# Shaping a minibinder for Flowering-promoting factor 1-like protein 5

The target was Flowering-promoting factor 1-like protein 5, from Lolium.

Target sequence: MSAGGVWVFKNGTMELDHEAGTTKNALVYVPANETIRSLEMLERRLGSLGWERYYEDLAVVQLHKRDGSIDLISVPRDFSRLRSTHMYDIVVKNRDQFKVVDVPASGSTSSSTN

Starting binder: SLEAKLREAVEKLRIKALEYLEGKTDEEAVEEAIDEIIEELSDVVSKEQQKEAKKKMMKYVKKMLGLIPPEEKEEGVKPIIGQVTYQLRKVLNQ

Here is the predicted structure of the unmutated complex.
């Protein structure tokens, strides 16, 4: 058993399976030092930078700018499926506004007490 | 139709991008797939526009393929295909 390992409670459900589906990376909005935790938060910050919805369906949301840019951001509608490649795509298209950080698995340092 | 041909060419790019991330092919094969996309535009945009479109598309695709971990290939190619498709629509003004 490790601090960031799989915590499967024997009499519980598959709650850790839901947590295990999250990425080990996080997207941070730099001006506010704010970790993006939902599609709503992401769209709000992208909206403040001039991005607006271009297309959406049950699987994907796509955003573009009206300023003649050829850039398009594509993200999963289900935020839990956001992966590092989606985050890097956002960073590349918004210089200095976002960064990708490595998230230690469940506080891999001092939070290991039971 | 042109749209159908472009959609087919873009699908070939998606396949080559996946094969590249699997280690089954190289960057040259990805570039050839992009060349096929650009070739489908040859009757509707100028050679200068073709050259610029290829330059931008290659730069973006190469950068993203270098950032995608192989275990994330299926999700990782989706932004690439979305971007390429959008760029093509902007070129065609449709």
């Amino acid at each position: 058993m490790s601090a960031g390992g799989v915590w499967v409670f024997k009499n519980g459900t598959m709650e850790l399976d839901h947590e295990a589906g999250t990425t080990k990376n996080a997207l941070v909005y730099v001006p506010a030092n704010e970790t993006i935790r939902s599609l709503e938060m992401l769209e709000r910050r992208l909206g403040s930078l001039g991005w607006e919805r271009y297309y959406e369906d049950l699987a994907v949301v796509q955003l573009h700018k009206r300023d003649g840019s050829i850039d398009l951001i594509s993200v999963p509608r289900d935020f839990s499926r956001l992966r590092s490649t989606h985050m890097y795509d956002i960073v590349v298209k918004n210089r200095d506004q976002f960064k990708v950080v490595d998230v230690p698995a469940s506080g891999s340092t001092s939070s290991s007490t039971n | 139709s042109l749209e159908a041909k472009l959609r087919e060419a873009v699908e070939k790019l998606r396949i080559k991008a996946l094969e590249y991330l699997e280690g089954k092919t190289d960057e040259e094969a990805v570039e050839e797939a992009i060349d096929e996309i650009i070739e489908e535009l040859s009757d509707v945009v100028s050679k200068e526009q073709q050259k610029e479109a290829k330059k931008k598309m290659m730069k973006y695709v190469k950068k993203m393929l270098g950032l995608i971990p192989p275990e994330e290939k299926e999700e990782g190619v989706k932004p690439i295909i979305g971007q390429v498709t959008y760029q093509l629509r902007k070129v065609l003004n449709q």

Every structure and binding outcome here was predicted by computer, not measured.

## The binder's third and fourth helices

After our first step, Met64Tyr with Gly76Asn, the binder was predicted to hold on far more loosely than the starting design, our running best. Its Met64 had rested against target Asp89, while Gly76 grazed target Thr85. The variant could not be placed reliably, so crowding by the larger side chains was only a guess.

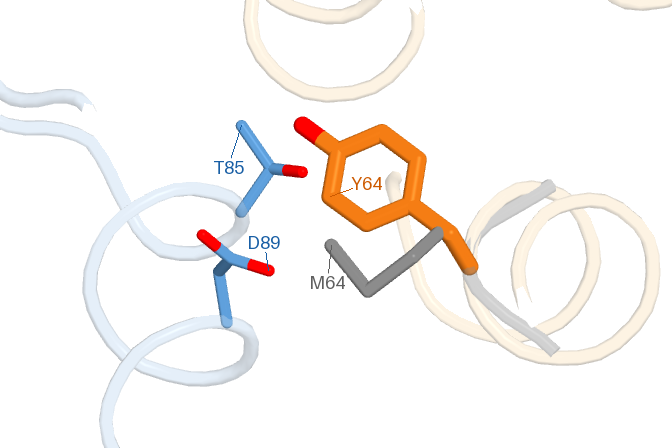
Met64Tyr overlaid on the earlier pose, with the old side chain gray, the new one orange, and target Thr85 and Asp89 blue. Only one of the repeated predictions is pictured each time, with dashes for its possible hydrogen bonds; the text follows the consensus of the predictions, so the two can differ.

Next came Val30Ile and Gln83Arg. What followed was a severe impairment of modelled binding, with no dependable pose. Binder Val30 had made no lasting contact, but Gln83 had hydrogen-bonded to the target's Lys93 and the backbone of its Ile70 and Leu72. A long, positive arginine probably suited that spot poorly.

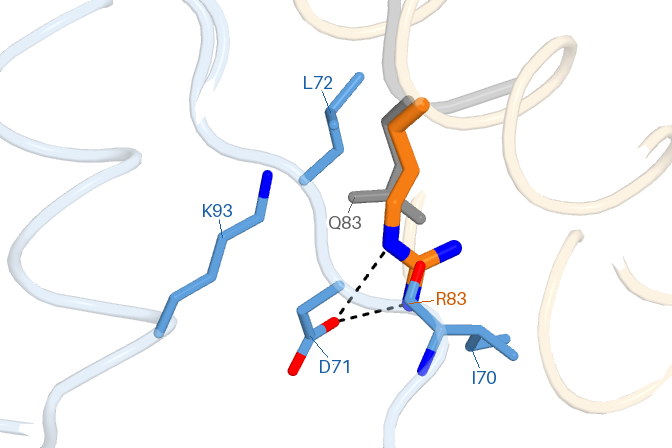
Gln83Arg with target Ile70, Asp71, Leu72 and Lys93.

Our model estimated that Tyr60His with Glu75His greatly diminished binding. Binder His60 still touched target Lys93 but lacked the tyrosine's hydrogen bond to Asp89, perhaps for want of reach. Binder position 75 traded a salt bridge with target Arg81 for packing against Arg83.

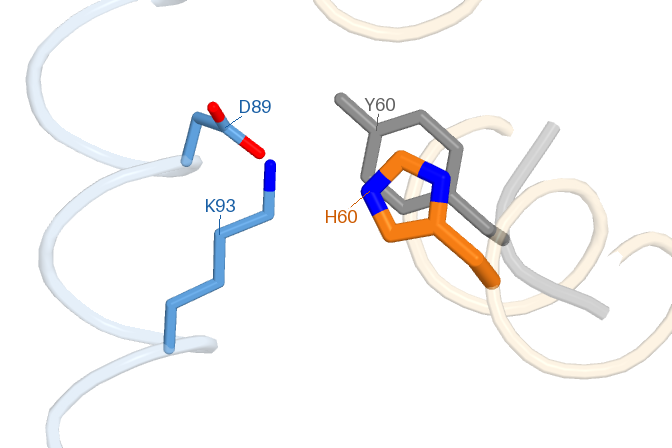
Tyr60His beside target Asp89 and Lys93.

As a result of Leu67Ala and Tyr86Arg, much predicted affinity was lost, and no clear pose emerged. The leucine had leaned on target Tyr88. The tyrosine had nestled among target Tyr54, His64, Ile70, Asp71 and Leu72, hydrogen-bonding to His64. Both swaps plausibly removed useful packing surface.

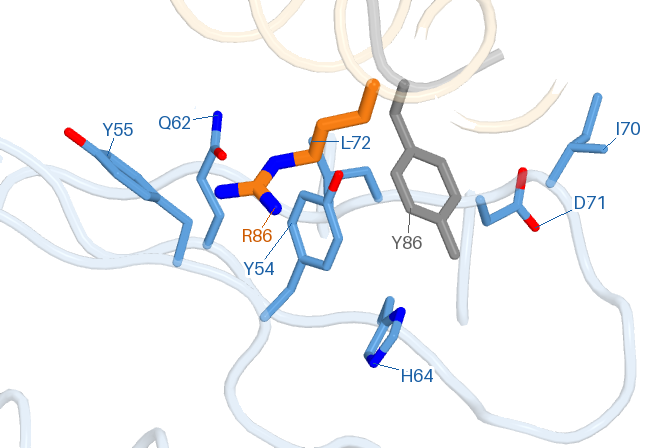
Tyr86Arg overlaid on the earlier pose, near target Tyr54, His64, Ile70 and Leu72.

For Lys56Asn with Met64Glu, computed binding was far lower. The lysine had lain against target Ile70, and the methionine against target Asp89. Bringing another negative charge toward that aspartate may have caused repulsion, though there was no trustworthy pose to check.

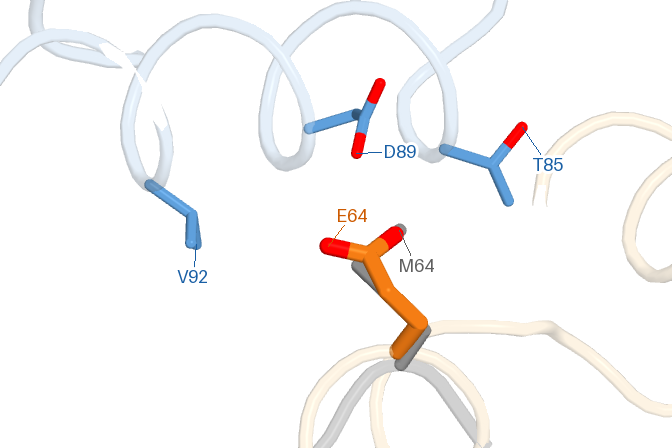
Met64Glu with target Thr85, Asp89 and Val92.

After Lys63Glu and Lys90Ile, the binder was expected to grip more tightly than the running best. Its Glu63 kept the contact with target Val92 and added a salt bridge to Arg95. Its position 90 merely shifted from brushing target Gly68 and Ser69 to brushing Ile70. The charge pairing seemed the likelier explanation, although neither swap was tested alone. Both were carried forward.

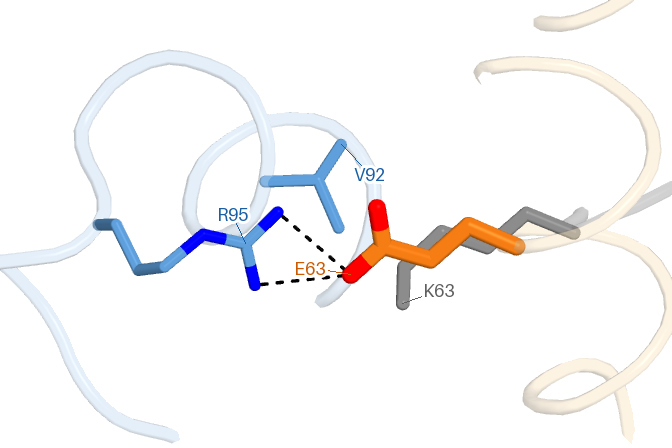
Lys63Glu beside target Val92 and Arg95.

That new running best was then changed by Met64Val and Tyr86Thr. Predicted binding was badly impaired, and the binder's placement became uncertain. These short, branched side chains presumably could not match the methionine's reach toward target Asp89 or the ring's fit against target Tyr54 and His64.

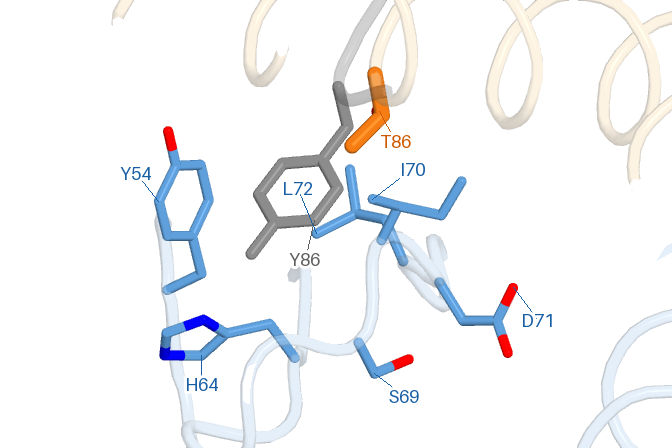
Tyr86Thr among target Tyr54, His64, Ile70 and Leu72.

## Around target Ile70 and the binder's connecting loop

The model estimated that Lys56Asn with Gln87Met boosted binding, and both joined the running best. These positions, on the third and fourth helices, touched target Ile70 before and after, so the contacts alone did not explain the gain. Methionine may have offered isoleucine a better nonpolar partner. Notice that Lys56Asn had also accompanied Met64Glu, which made that glutamate the stronger suspect in the earlier loss.

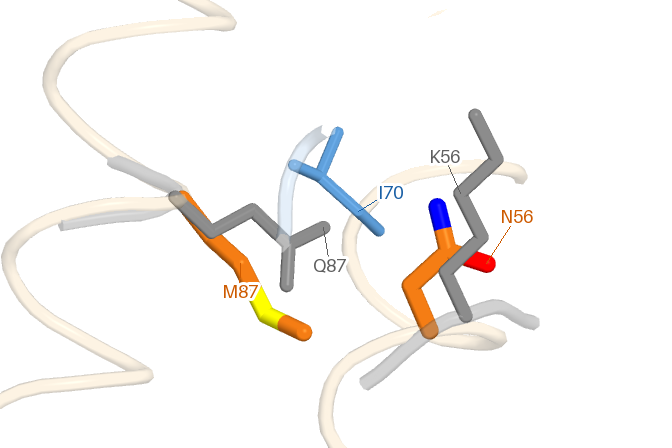
Lys56Asn and Gln87Met with target Ile70.

With Glu63Ala and Glu72Gln, predicted affinity was neither appreciably gained nor lost, and the running best stood. Binder Ala63 let go of target Val92. In the binder's loop, Gln72 kept hydrogen bonds to target Ser84 and the Thr85 backbone, lost the one to the Ser84 backbone, and touched Arg83. Elsewhere, binder Gln83 gained packing against target Leu72, while binder Pro79 left target Asp89. The changes may have balanced out.

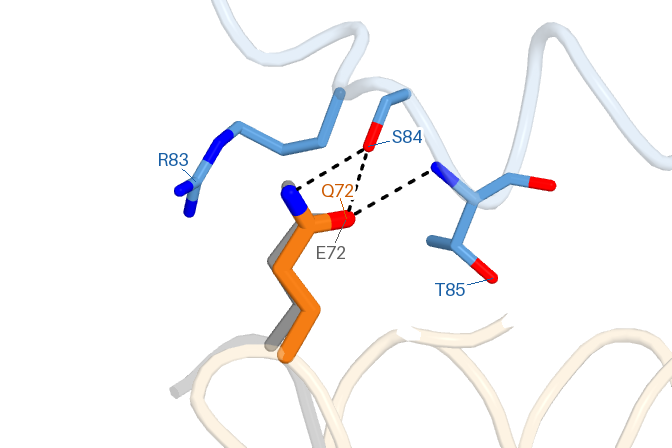
Glu72Gln beside target Arg83, Ser84 and Thr85.

For Lys59Gly with Tyr86Lys, modelled binding was much lower. Binder Lys86 still reached target Tyr54 and Leu72, but gave up His64, Ile70 and Asp71, suggesting that a slender chain could not replace a broad ring. Binder Lys59 had only skimmed target Arg95, though glycine there may also have loosened the third helix.

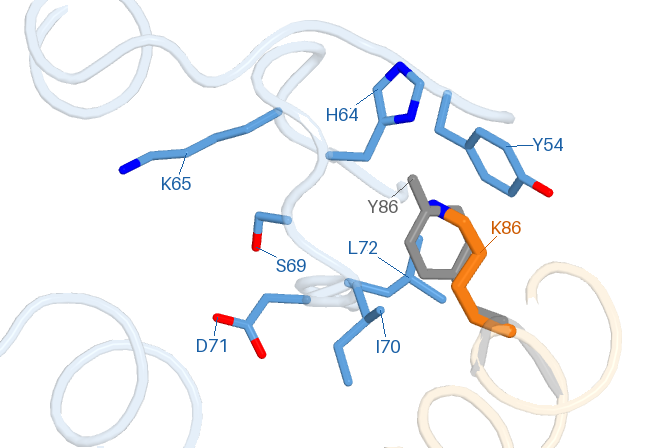
Tyr86Lys among target Tyr54, His64, Ile70, Asp71 and Leu72.

After Tyr60His and Tyr86Val, the predicted hold was far looser than the running best's, with no credible pose. The tyrosines had hydrogen-bonded to target Asp89 and His64, respectively. Histidine had missed its bond before, and valine offered neither a ring nor a hydroxyl, so either swap could have contributed.

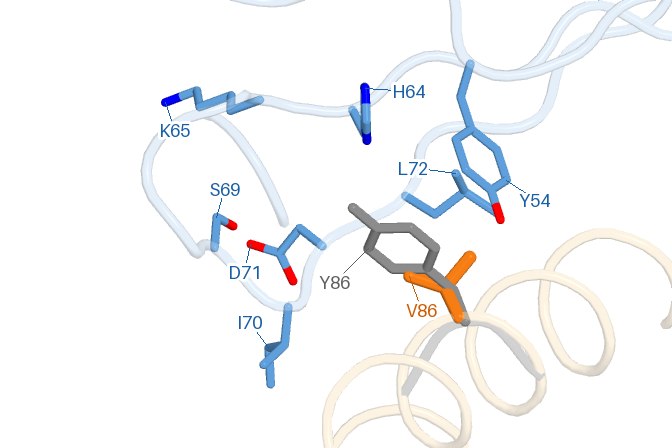
Tyr86Val overlaid on the earlier pose, near target Tyr54, His64, Ile70 and Leu72.

The binder next received Glu71Asp and Pro79Val. What followed was enhanced binding in the model, and both swaps entered the running best. Loop position 71 had no stable target contact either way. Binder Val79 kept proline's contact with target Asp89 and added Thr85. Nearby, binder Pro69 settled against target Ser84, and binder Glu72 and Glu75 gained hydrogen bonds to target Thr85 and His86, respectively. Removing a proline from the fourth helix may have let this whole stretch sit better.

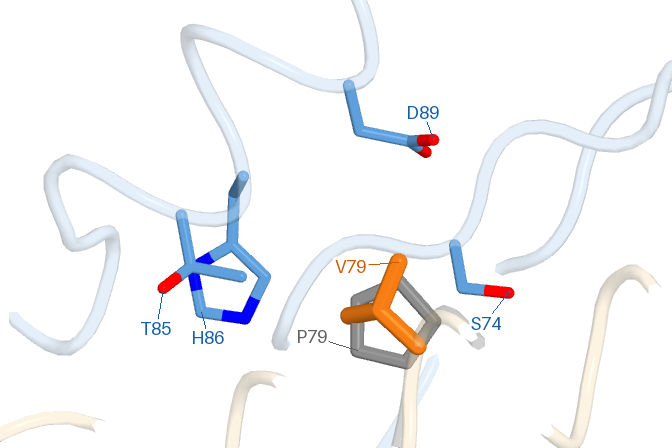
Pro79Val with target Ser74, Thr85, His86 and Asp89.

## Along the target helix from Ser84 to Lys93

Our model estimated that Met64Asn with Gly76His diminished binding. Binder His76 gained packing and a hydrogen bond at target Thr85, but Asn64 scarcely reached target Asp89. Binder Glu63 also lost target Val92 and Arg95, and binder Pro69 lost target Ser84. The local gain apparently could not repay those wider losses.

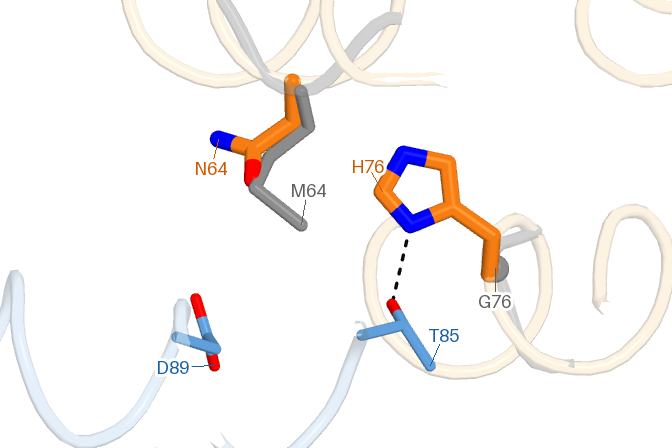
Met64Asn and Gly76His near target Thr85 and Asp89, with the old binder overlaid on the new pose.

As a result of Glu72His and Gln83Ile, a great deal of computed affinity was lost, along with any convincing pose. The glutamate had hydrogen-bonded to target Ser84 and Thr85, backbone included, at the start of a helix, where negative charge is generally welcome. Isoleucine had no polar group to replace the glutamine's bonds to target Ile70, Leu72 and Lys93. Either loss might have been costly.

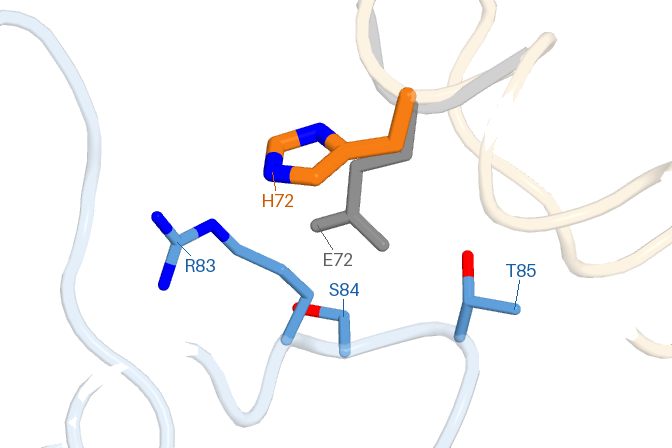
Glu72His overlaid on the earlier pose, beside target Arg83, Ser84 and Thr85.

For Gln83Tyr with Arg89Leu, predicted binding was lower. Binder Tyr83 touched target Lys93 but made none of glutamine's hydrogen bonds, and binder Leu89 lost arginine's bond to target Tyr54. Binder Tyr60 picked up target Val92, while binder Asn56 slipped off target Ile70. Packing seemed a poor substitute for those polar links.

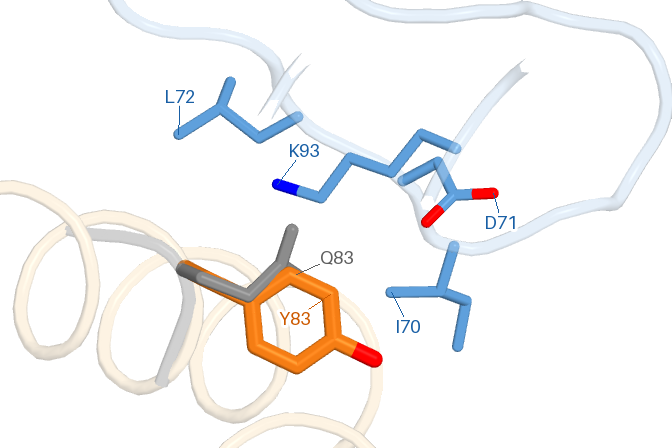
Gln83Tyr with target Ile70, Asp71, Leu72 and Lys93.

After Leu67Glu and Ile68Leu, the binder was modelled as holding on more loosely than the running best. Its Glu67 still met target Tyr88, and its Leu68 touched target Thr85 more fully than isoleucine had. The contacts left the drop unexplained, though a charged group may have suited the aromatic ring less well than leucine did.

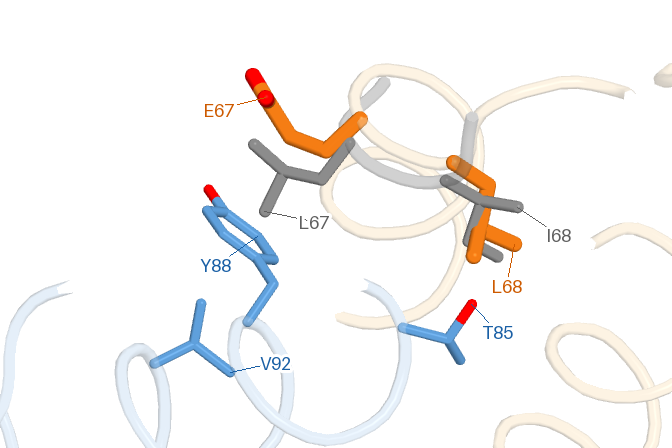
Leu67Glu and Ile68Leu near target Thr85, Tyr88 and Val92.

## The whole interface

The best design overall carried Lys56Asn, Lys63Glu, Glu71Asp, Pro79Val, Gln87Met and Lys90Ile. Its interface was confidently modelled, and its predicted binding was far better than the starting design's.

Final binder: SLEAKLREAVEKLRIKALEYLEGKTDEEAVEEAIDEIIEELSDVVSKEQQKEAKKNMMKYVKEMLGLIPPDEKEEGVKVIIGQVTYMLRIVLNQ

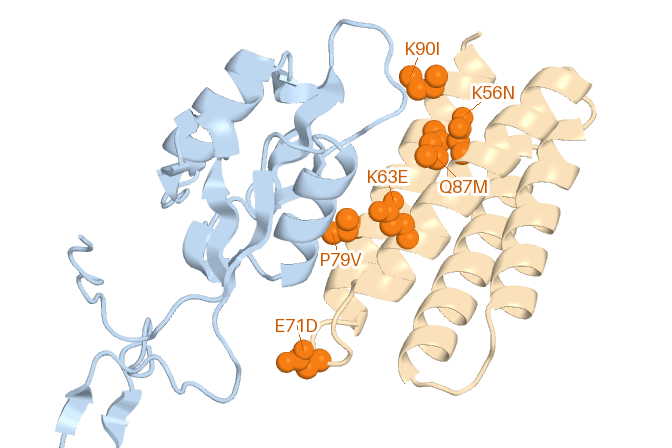
The final complex, with the target pale blue, the binder pale orange and side chains changed from the start as orange spheres.

So what did this target want? Because swaps came in pairs, each preference remained an inference. On the binder's fourth helix, the predictions favored a hydrogen-bonding aromatic ring, Tyr86, against target Tyr54 and His64, and an amide, Gln83, linking the target's loop backbone with its Lys93. Around these they favored nonpolar side chains: Val79 by target Thr85, and Met87 and Ile90 by target Ile70.

On the third helix, they favored Tyr60 and an unbranched, uncharged Met64 at target Asp89, with nonpolar Leu67 at target Tyr88. Acidic Glu63 suited target Arg95, though it appeared dispensable. In the binder's loop, they favored a hydrogen-bonding side chain at 72, facing target Ser84 and Thr85.

The predictions argued against designs that removed the binder's ring at 86, replaced its amide at 83, shortened its Tyr60, or put charge at its positions 64 or 67.